The target is a putative pterin-4-alpha-carbinolamine dehydratase from Cellvibrionales.

Target sequence: MASNLLNLDCNSDYSNSEKMDSETIATHLAQISGWKLVSSNNESRIVRTFSCQNFKKAIELASKIGAEADRQDHHPSILVEWGKCTVTWWTHALGGLHLNDFIMAKKSEKLALLDT

Starting minibinder sequence: MSEKKKRKVKPIVLFKEGAEFEPVEEELTEEEIELGRKFFKKLAKNRKSKDYYAAFFVDDEED

Here is the predicted structure of the unmutated complex.
């Protein structure tokens, strides 16, 4: 089994890091098939919309993801709509994607599954 | 009780610097709007980073 993203913690020290290239992005995306690669402000980002039963459930998911982001010191953008929670990850300091973004995407998936 | 069951709102819950949002107008009950406001206030209170902020947009003109 490939390295389990769920078992990793984010590292906010980017002093020796650079944004991922396209090949590395594709490799990590294969581990999280529900996410889409997008470009916004000339930065690569990954986005997923989670379906929820109603607005309360969407807010609850956003709250859980926000709490994990606080624990990991790496934060997303989250848009909540009735029955939907859209989460976007990227690393602003690098202007693109970093392993942290894929770690958090996988943790977001787990948090969404636990709401059922 | 008031029978105004839903209001038109454009909620945005959490974002960080550089975020681009295209919120969709939603029809939410007063209970749902208040839930979003409470979540937003809690998130903004606990935030440690200047690199992101939370916002929640509600159209109050209908009230």
């Amino acid at each position: 089994m490939a390295s389990n993203l769920l078992n990793l913690d984010c590292n906010s020290d980017y002093s020796n890091s650079e944004k991922m290239d396209s090949e590395t992005i594709a490799t990590h995306l294969a581990q999280i098939s529900g996410w889409k690669l997008v470009s916004s402000n000339n930065e690569s980002r990954i986005v997923r919309t989670f379906s929820c039963q109603n607005f309360k459930k969407a807010i609850e998911l956003a709250s859980k993801i926000g709490a994990e982001a606080d624990r990991q010191d790496h934060h997303p953008s989250i848009l909540v709509e009735w029955g939907k929670c859209t989460v976007t990850w990227w690393t602003h300091a690098l202007g693109g994607l970093h392993l942290n973004d894929f770690i958090m995407a996988k943790k977001s998936e787990k948090l969404a599954l636990l709401d059922t | 009780m008031s029978e105004k069951k839903k209001r038109k709102v454009k909620p945005i819950v959490l974002f960080k610097e550089g975020a681009e949002f295209e919120p969709v107008e939603e029809e939410l009950t007063e209970e749902e709007i208040e839930l979003g406001r409470k979540f937003f206030k809690k998130l903004a209170k606990n935030r440690k980073s200047k690199d992101y902020y939370a916002a929640f947009f509600v159209d109050d003109e209908e009230d």

All structures and outcomes here are computed predictions, and none has been checked by experiment.

## Design 1

Problem: The binder's P23 rests on target L79, its helical F39 on target I59, A62 and S63, and its loop residue Y52 hydrogen-bonds to target D70 and lies against H75. What do P23L, F39S and Y52W do together?

Solution: The design ranks better and becomes the baseline. L23 and S39 only graze the target, but W52 covers target G66, H75 and P76 and hydrogen-bonds to the P76 backbone. Its broad ring may outweigh the losses, though no change is tested alone.

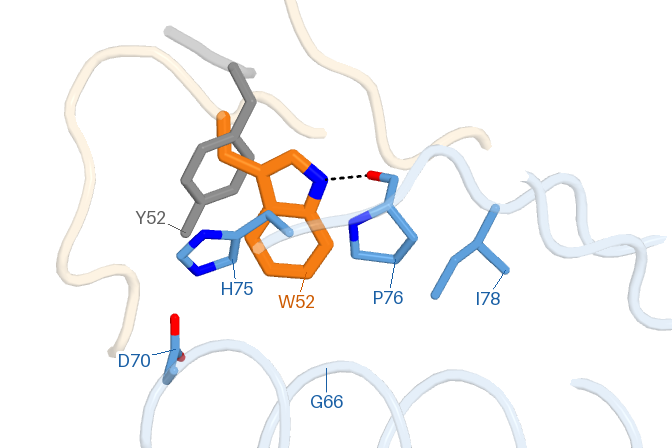
Y52W near target G66, D70, H75 and P76, with the old side chain gray, the new one orange and the target blue. The close-ups each come from a single predicted structure, whose polar contacts are dashed; the text goes by what most predictions agree on, which may be fewer bonds.

## Design 2

Problem: Binder P11 contacts target L79 and E81, E20 hydrogen-bonds to target S40, and helical L35 meets target K56 and I59. Do P11H, E20Y and L35W help?

Solution: The combination ranks worse and is dropped. W35 additionally reaches target E60, but H11 and Y20 find no stable contact, probably costing more than the larger ring adds.

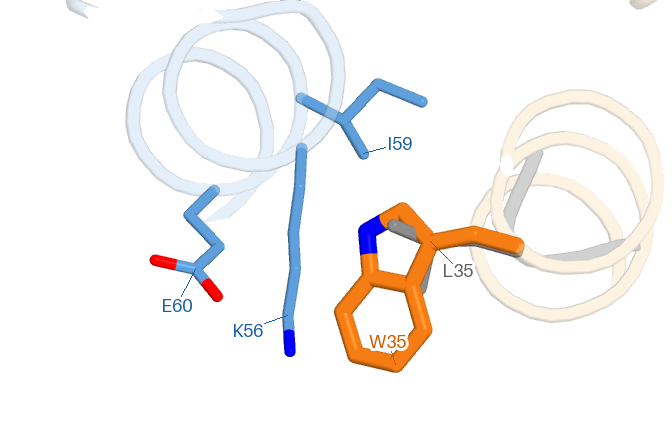
L35W beside target K56, I59 and E60.

## Design 3

Problem: Binder E17 lies against target H92, while S39 just brushes target I59. What follows from E17K and S39F?

Solution: The pair is predicted to be beneficial and is kept. K17 adds a backbone hydrogen bond to H92, and the restored F39 again covers target I59, A62 and S63, a helical patch whose small residues leave room for a ring. Either could account for the gain.

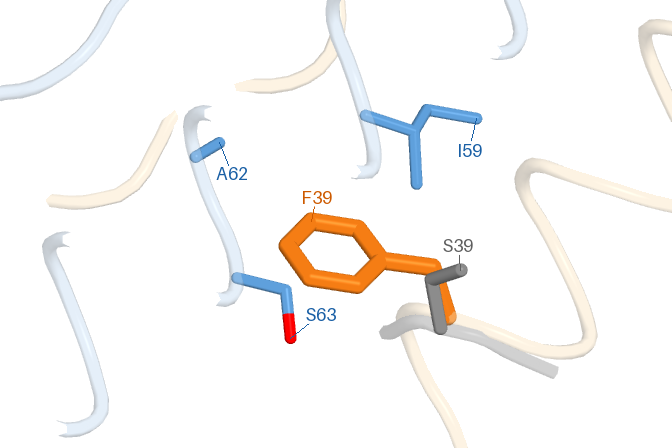
S39F beside target I59, A62 and S63.

## Design 4

Problem: In the binder's helix, E32 rests on target F55 and hydrogen-bonds to W82. Does E32F suit these aromatic neighbors?

Solution: It ranks far worse, with no reliable binding arrangement predicted. Phenylalanine cannot make the hydrogen bond and may be too bulky here, so E32 stays.

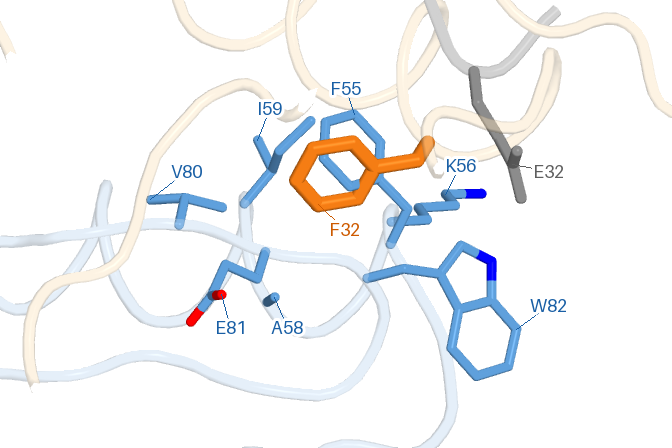
E32F, overlaid on the baseline's pose, near target F55 and W82.

## Design 5

Problem: Binder loop residue K16 lies along target H75 and W90 and hydrogen-bonds to their backbones. How does K16L fare?

Solution: A weaker binder is expected, so K16 remains. Leucine still touches W90 and makes a backbone hydrogen bond to target S77, but neighboring K17 loses target H92. Lysine's amino group likely anchors this loop.

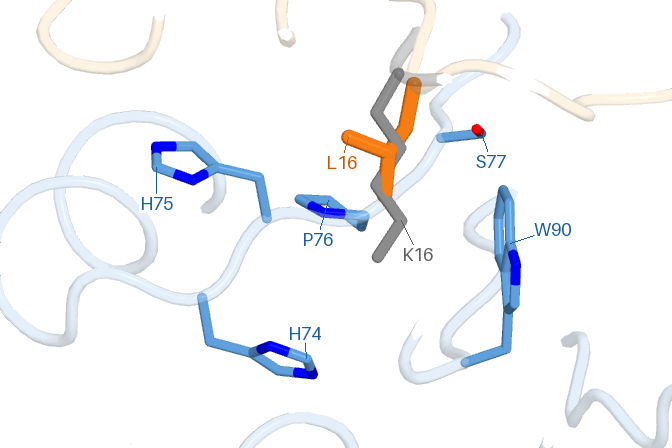
K16L near target H75, S77 and W90.

## Design 6

Problem: Binder strand residue I12 nestles against target F55, I59 and V80 and pairs with the V80 backbone, while S49 skims target H75. What about I12F with S49H?

Solution: This design ranks far worse and is discarded. H49 gains a hydrogen bond to target D73, but F12 keeps only side-chain contact with V80. The ring probably fits poorly and disturbs strand pairing.

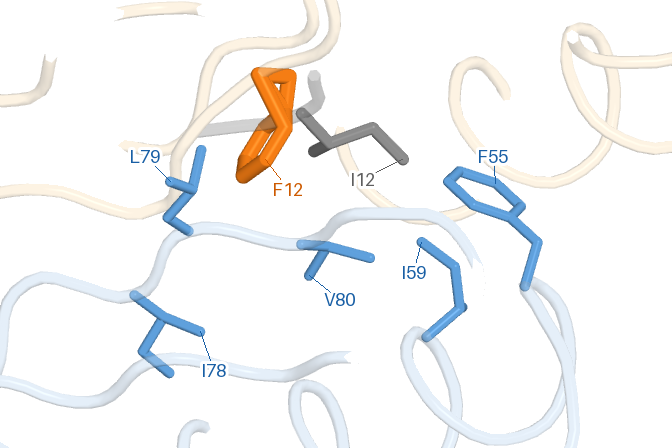
I12F among target F55, I59 and V80.

## Design 7

Problem: Binder P11 touches target L79 and E81, and K17 holds target H92. Strand residue E26 sits against the like-charged target E81 and hydrogen-bonds to the W82 backbone. Do P11A, K17L and E26D improve matters?

Solution: They are predicted to be strongly deleterious, and the baseline stands. D26 keeps W82 but leaves E81, A11 and L17 make only glancing contact, and binder F21 slips off the target strand. Shortening two side chains may loosen packing along that strand.

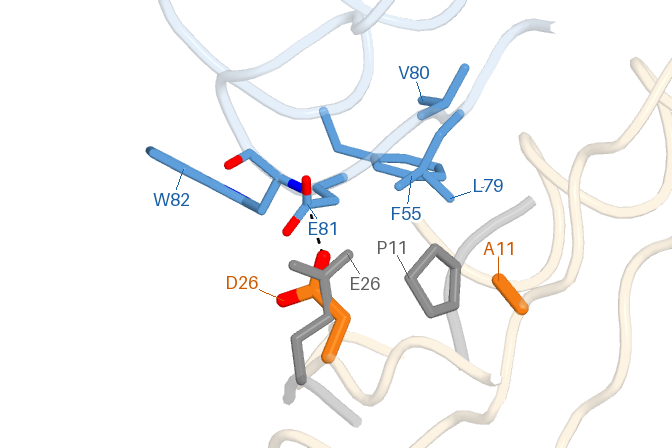
E26D and P11A near target L79, E81 and W82.

## Design 8

Problem: Binder E20 hydrogen-bonds to target S40 and N41, F21 covers target S77 and L79, and E26 neighbors the acidic target E81. What happens with E20R, F21W and E26K?

Solution: The design ranks far worse and is set aside, with no dependable pose. Lysine might be expected to complement E81, but any such benefit fails to rescue the combination, and the cause cannot be isolated.

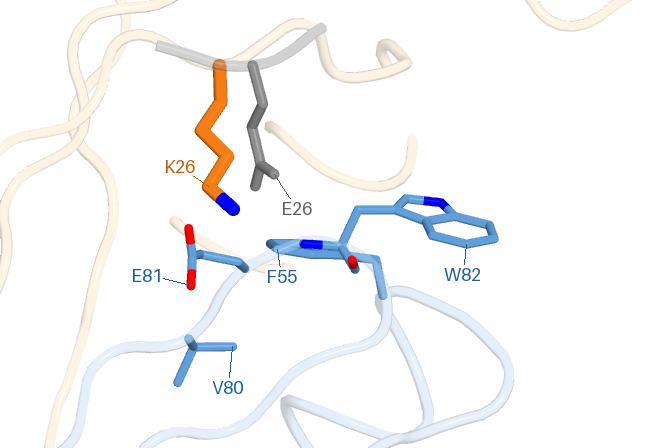
E26K, overlaid on the baseline's pose, near target E81 and W82.

## Design 9

Problem: Binder F21 lies on target S77 and L79, E26 on target E81 and W82, and F39 on target I59, A62 and S63. How do F21Y, E26I and F39L compare?

Solution: A much weaker binder is expected, so none is kept. Y21 adds hydrogen bonds to S77 and the target I78 backbone, but I26 retains only E81 and L39 only I59. Lost packing plausibly outweighs the new bonds.

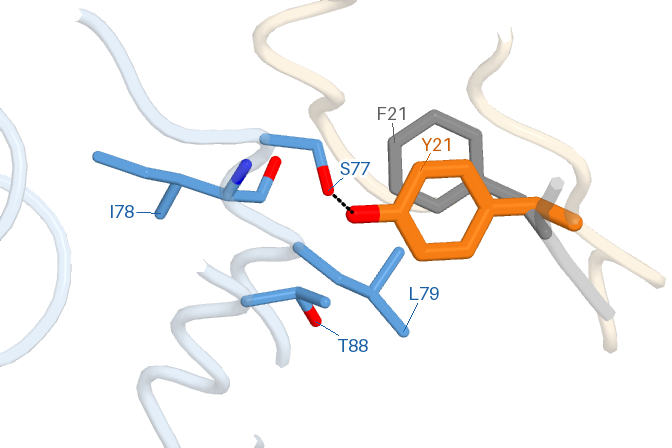
F21Y beside target S77, I78 and L79.

## Design 10

Problem: Binder K16 hydrogen-bonds to the backbones of target H75 and W90. Can the loop take K16P?

Solution: The change ranks far worse and is dropped. P16 touches target S77 and W90 but donates no hydrogen bonds. Like leucine it lacks the amino group, and its rigid ring may also strain the loop.

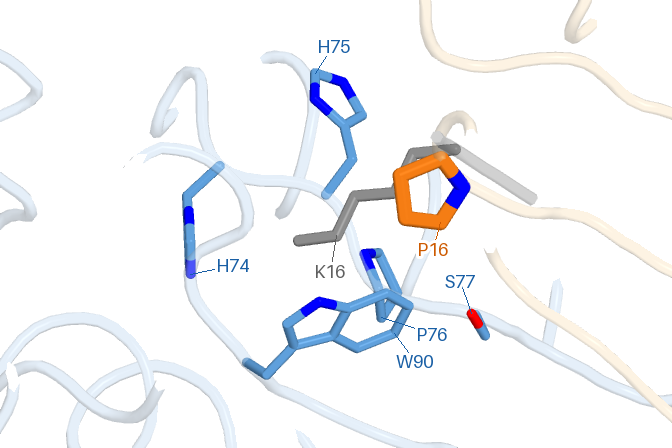
K16P near target H75, S77 and W90.

## Design 11

Problem: Binder A19 lightly touches target R45, S77 and W90, and E26 adjoins target E81 and W82. What do A19P and E26R bring?

Solution: The pair is predicted to be highly deleterious and is not kept. No trustworthy pose emerges. A positive charge at 26 again fails to deliver, though proline could instead be distorting the loop.

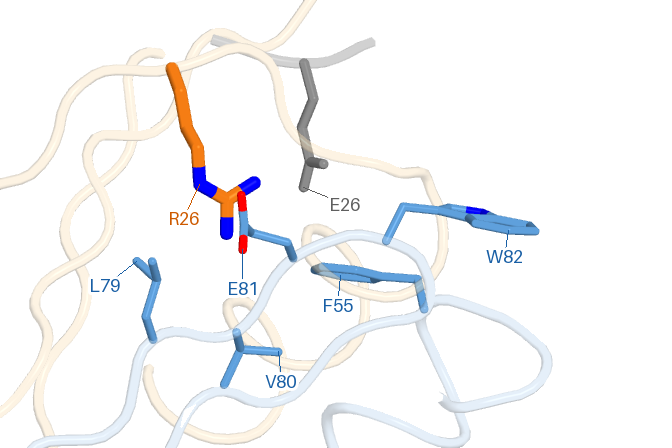
E26R, overlaid on the baseline's pose, near target E81 and W82.

## Design 12

Problem: Binder E26 bonds to the target W82 backbone while sitting close to the negative E81. What does E26M do alone?

Solution: It ranks better, giving a new baseline. M26 loses the hydrogen bond but spans target F55, E81 and W82. A flexible, uncharged chain likely relieves repulsion while reaching both aromatic rings.

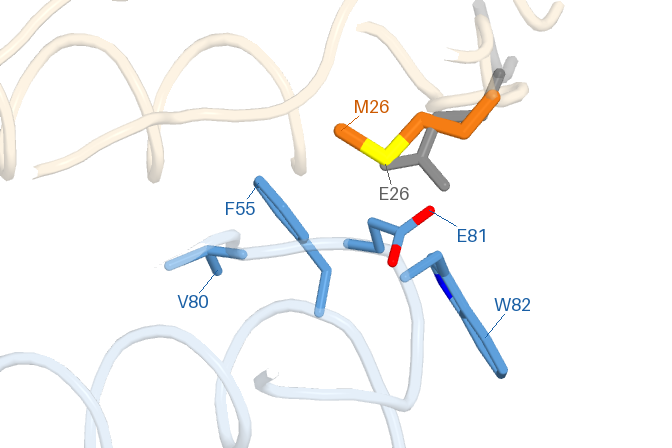
E26M among target F55, E81 and W82.

## Design 13

Problem: Binder P11 contacts target L79 and E81, M26 target F55, E81 and W82, and F39 target I59 and S63. Are P11A, M26A and F39L tolerated?

Solution: The result ranks far worse, with no credible pose, and the baseline holds. Shrinking three contact residues at once probably removes too much nonpolar surface.

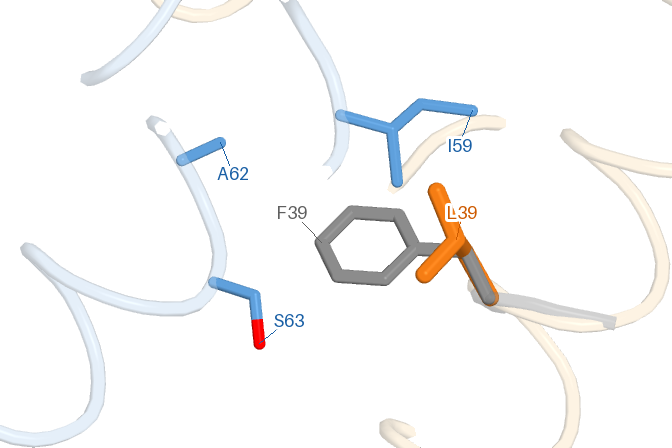
F39L, overlaid on the baseline's pose, near target I59, A62 and S63.

## Design 14

Problem: Binder P11 meets target L79 and E81, the G18 backbone hydrogen-bonds to target R45, and E20 bonds to target S40 and N41. What comes of P11K, G18A and E20A?

Solution: Binding is predicted to be much weaker, and the changes are discarded. K11 and A20 lack steady contacts, while A18 loses R45 and only grazes target H92. The loop may need glycine's flexibility and a polar group at 20.

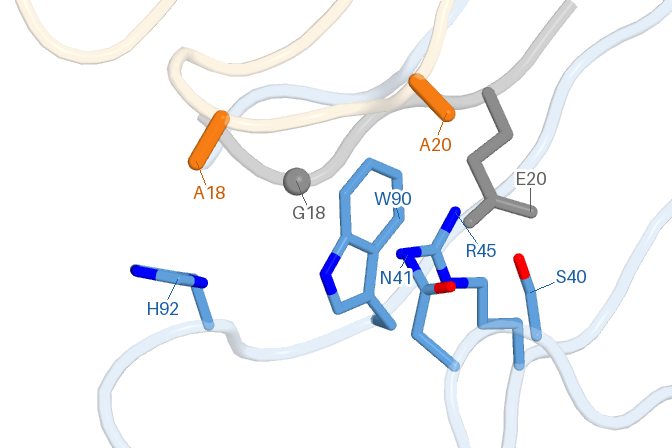
G18A and E20A near target S40, N41, R45 and H92.

## Design 15

Problem: Binder F15 skims target P76 and S77, M26 spans target F55, E81 and W82, and F39 rests on target I59 and S63. How do F15R, M26L and F39V perform?

Solution: Together they rank far worse and are dropped. R15 and V39 touch the same residues as their predecessors, but L26 misses both aromatic rings. Branched leucine may lack methionine's reach, though the other changes could contribute.

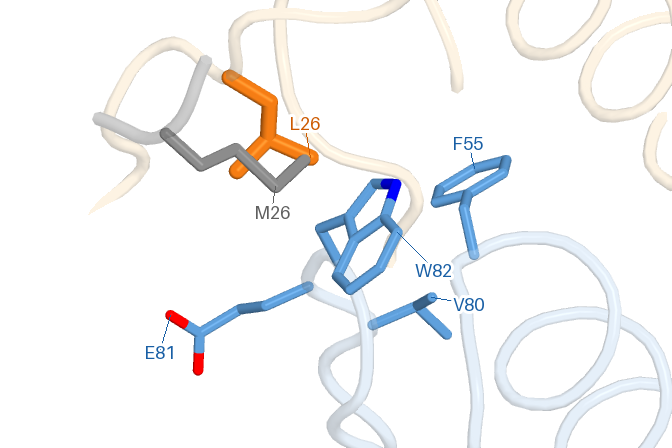
M26L near target F55, E81 and W82.

## Design 16

Problem: Binder K16 bonds to the target H75 and W90 backbones, and E20 to target S40 and N41. What is the effect of K16E with E20N?

Solution: It is predicted to be deleterious, leaving the baseline in place. N20 preserves both hydrogen bonds, whereas E16 only brushes target H75 and H92. Losing lysine's donor group again seems the likelier cause.

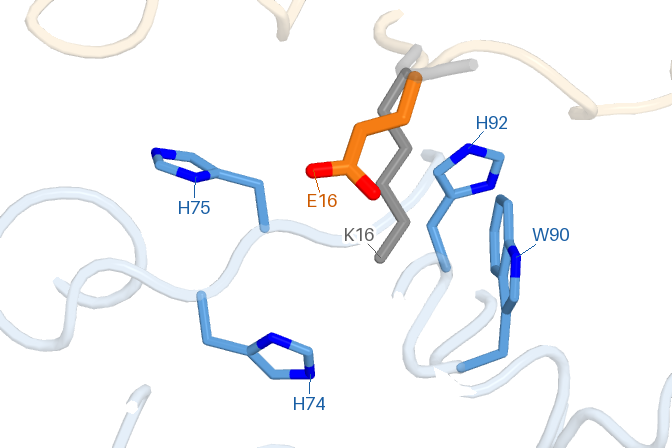
K16E near target H75, W90 and H92.

## Design 17

Problem: Binder V24 has no lasting target contact, and strand residue L28 leans on target F55 and W82. Do V24L and L28I matter?

Solution: They are predicted to be neutral and are not adopted. L24 stays clear of the target and I28 meets the same rings, as suits a conservative swap.

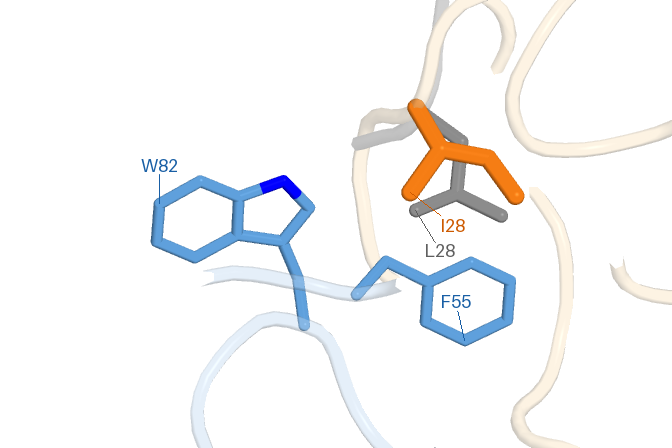
L28I beside target F55 and W82.

## Design 18

Problem: Binder M1 and L43 make no steady target contact, while K17 lies on target H92 and bonds to it through its backbone. What do M1S, K17L and L43F achieve?

Solution: The design ranks better and is kept. L17 preserves both interactions with H92, neither of which requires a charge, and S1 and F43 remain off the interface. The contacts do not explain the gain.

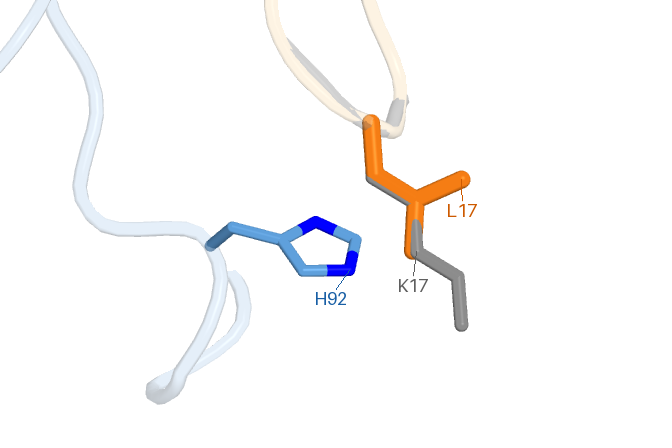
K17L beside target H92.

## What the predictions favor

Design 18 is the best overall, ranking far better than the start with a confidently predicted interface. It carries M1S, E17L, P23L, E26M, L43F and Y52W.

Final sequence: SSEKKKRKVKPIVLFKLGAEFELVEMELTEEEIELGRKFFKKFAKNRKSKDWYAAFFVDDEED

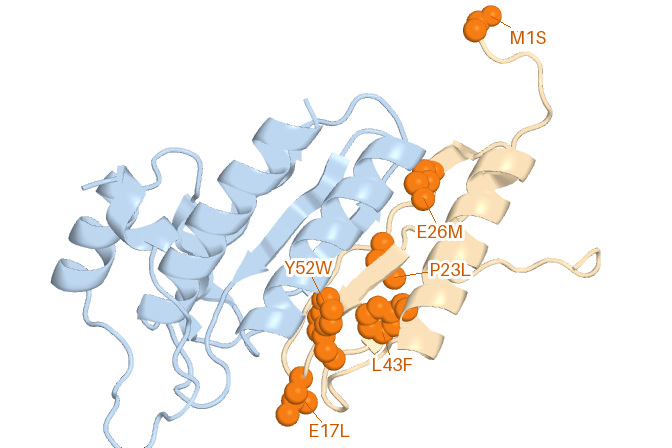
The final complex, with the target pale blue, the binder pale orange and side chains that differ from the start as orange spheres.

The predictions favor a binder strand that pairs with target I78 and V80 through L14 and I12, with P11 and F21 covering target L79. Target F55 and W82 suit flexible methionine at binder position 26, leucine or isoleucine at 28, and a hydrogen-bonding glutamate at 32. The best design also places aromatic rings on the target: F39 on I59 and S63, and W52 on G66, H75 and P76.

The binder loop appears to need lysine at 16 for the target H75 and W90 backbones, glycine at 18 by target R45, and a polar side chain at 20 for target S40 and N41.

The clearest things to avoid are replacing K16 and putting phenylalanine at 32. Evidence from combined changes also argues against a ring at 12, replacing P11, and short, branched or positively charged side chains at 26.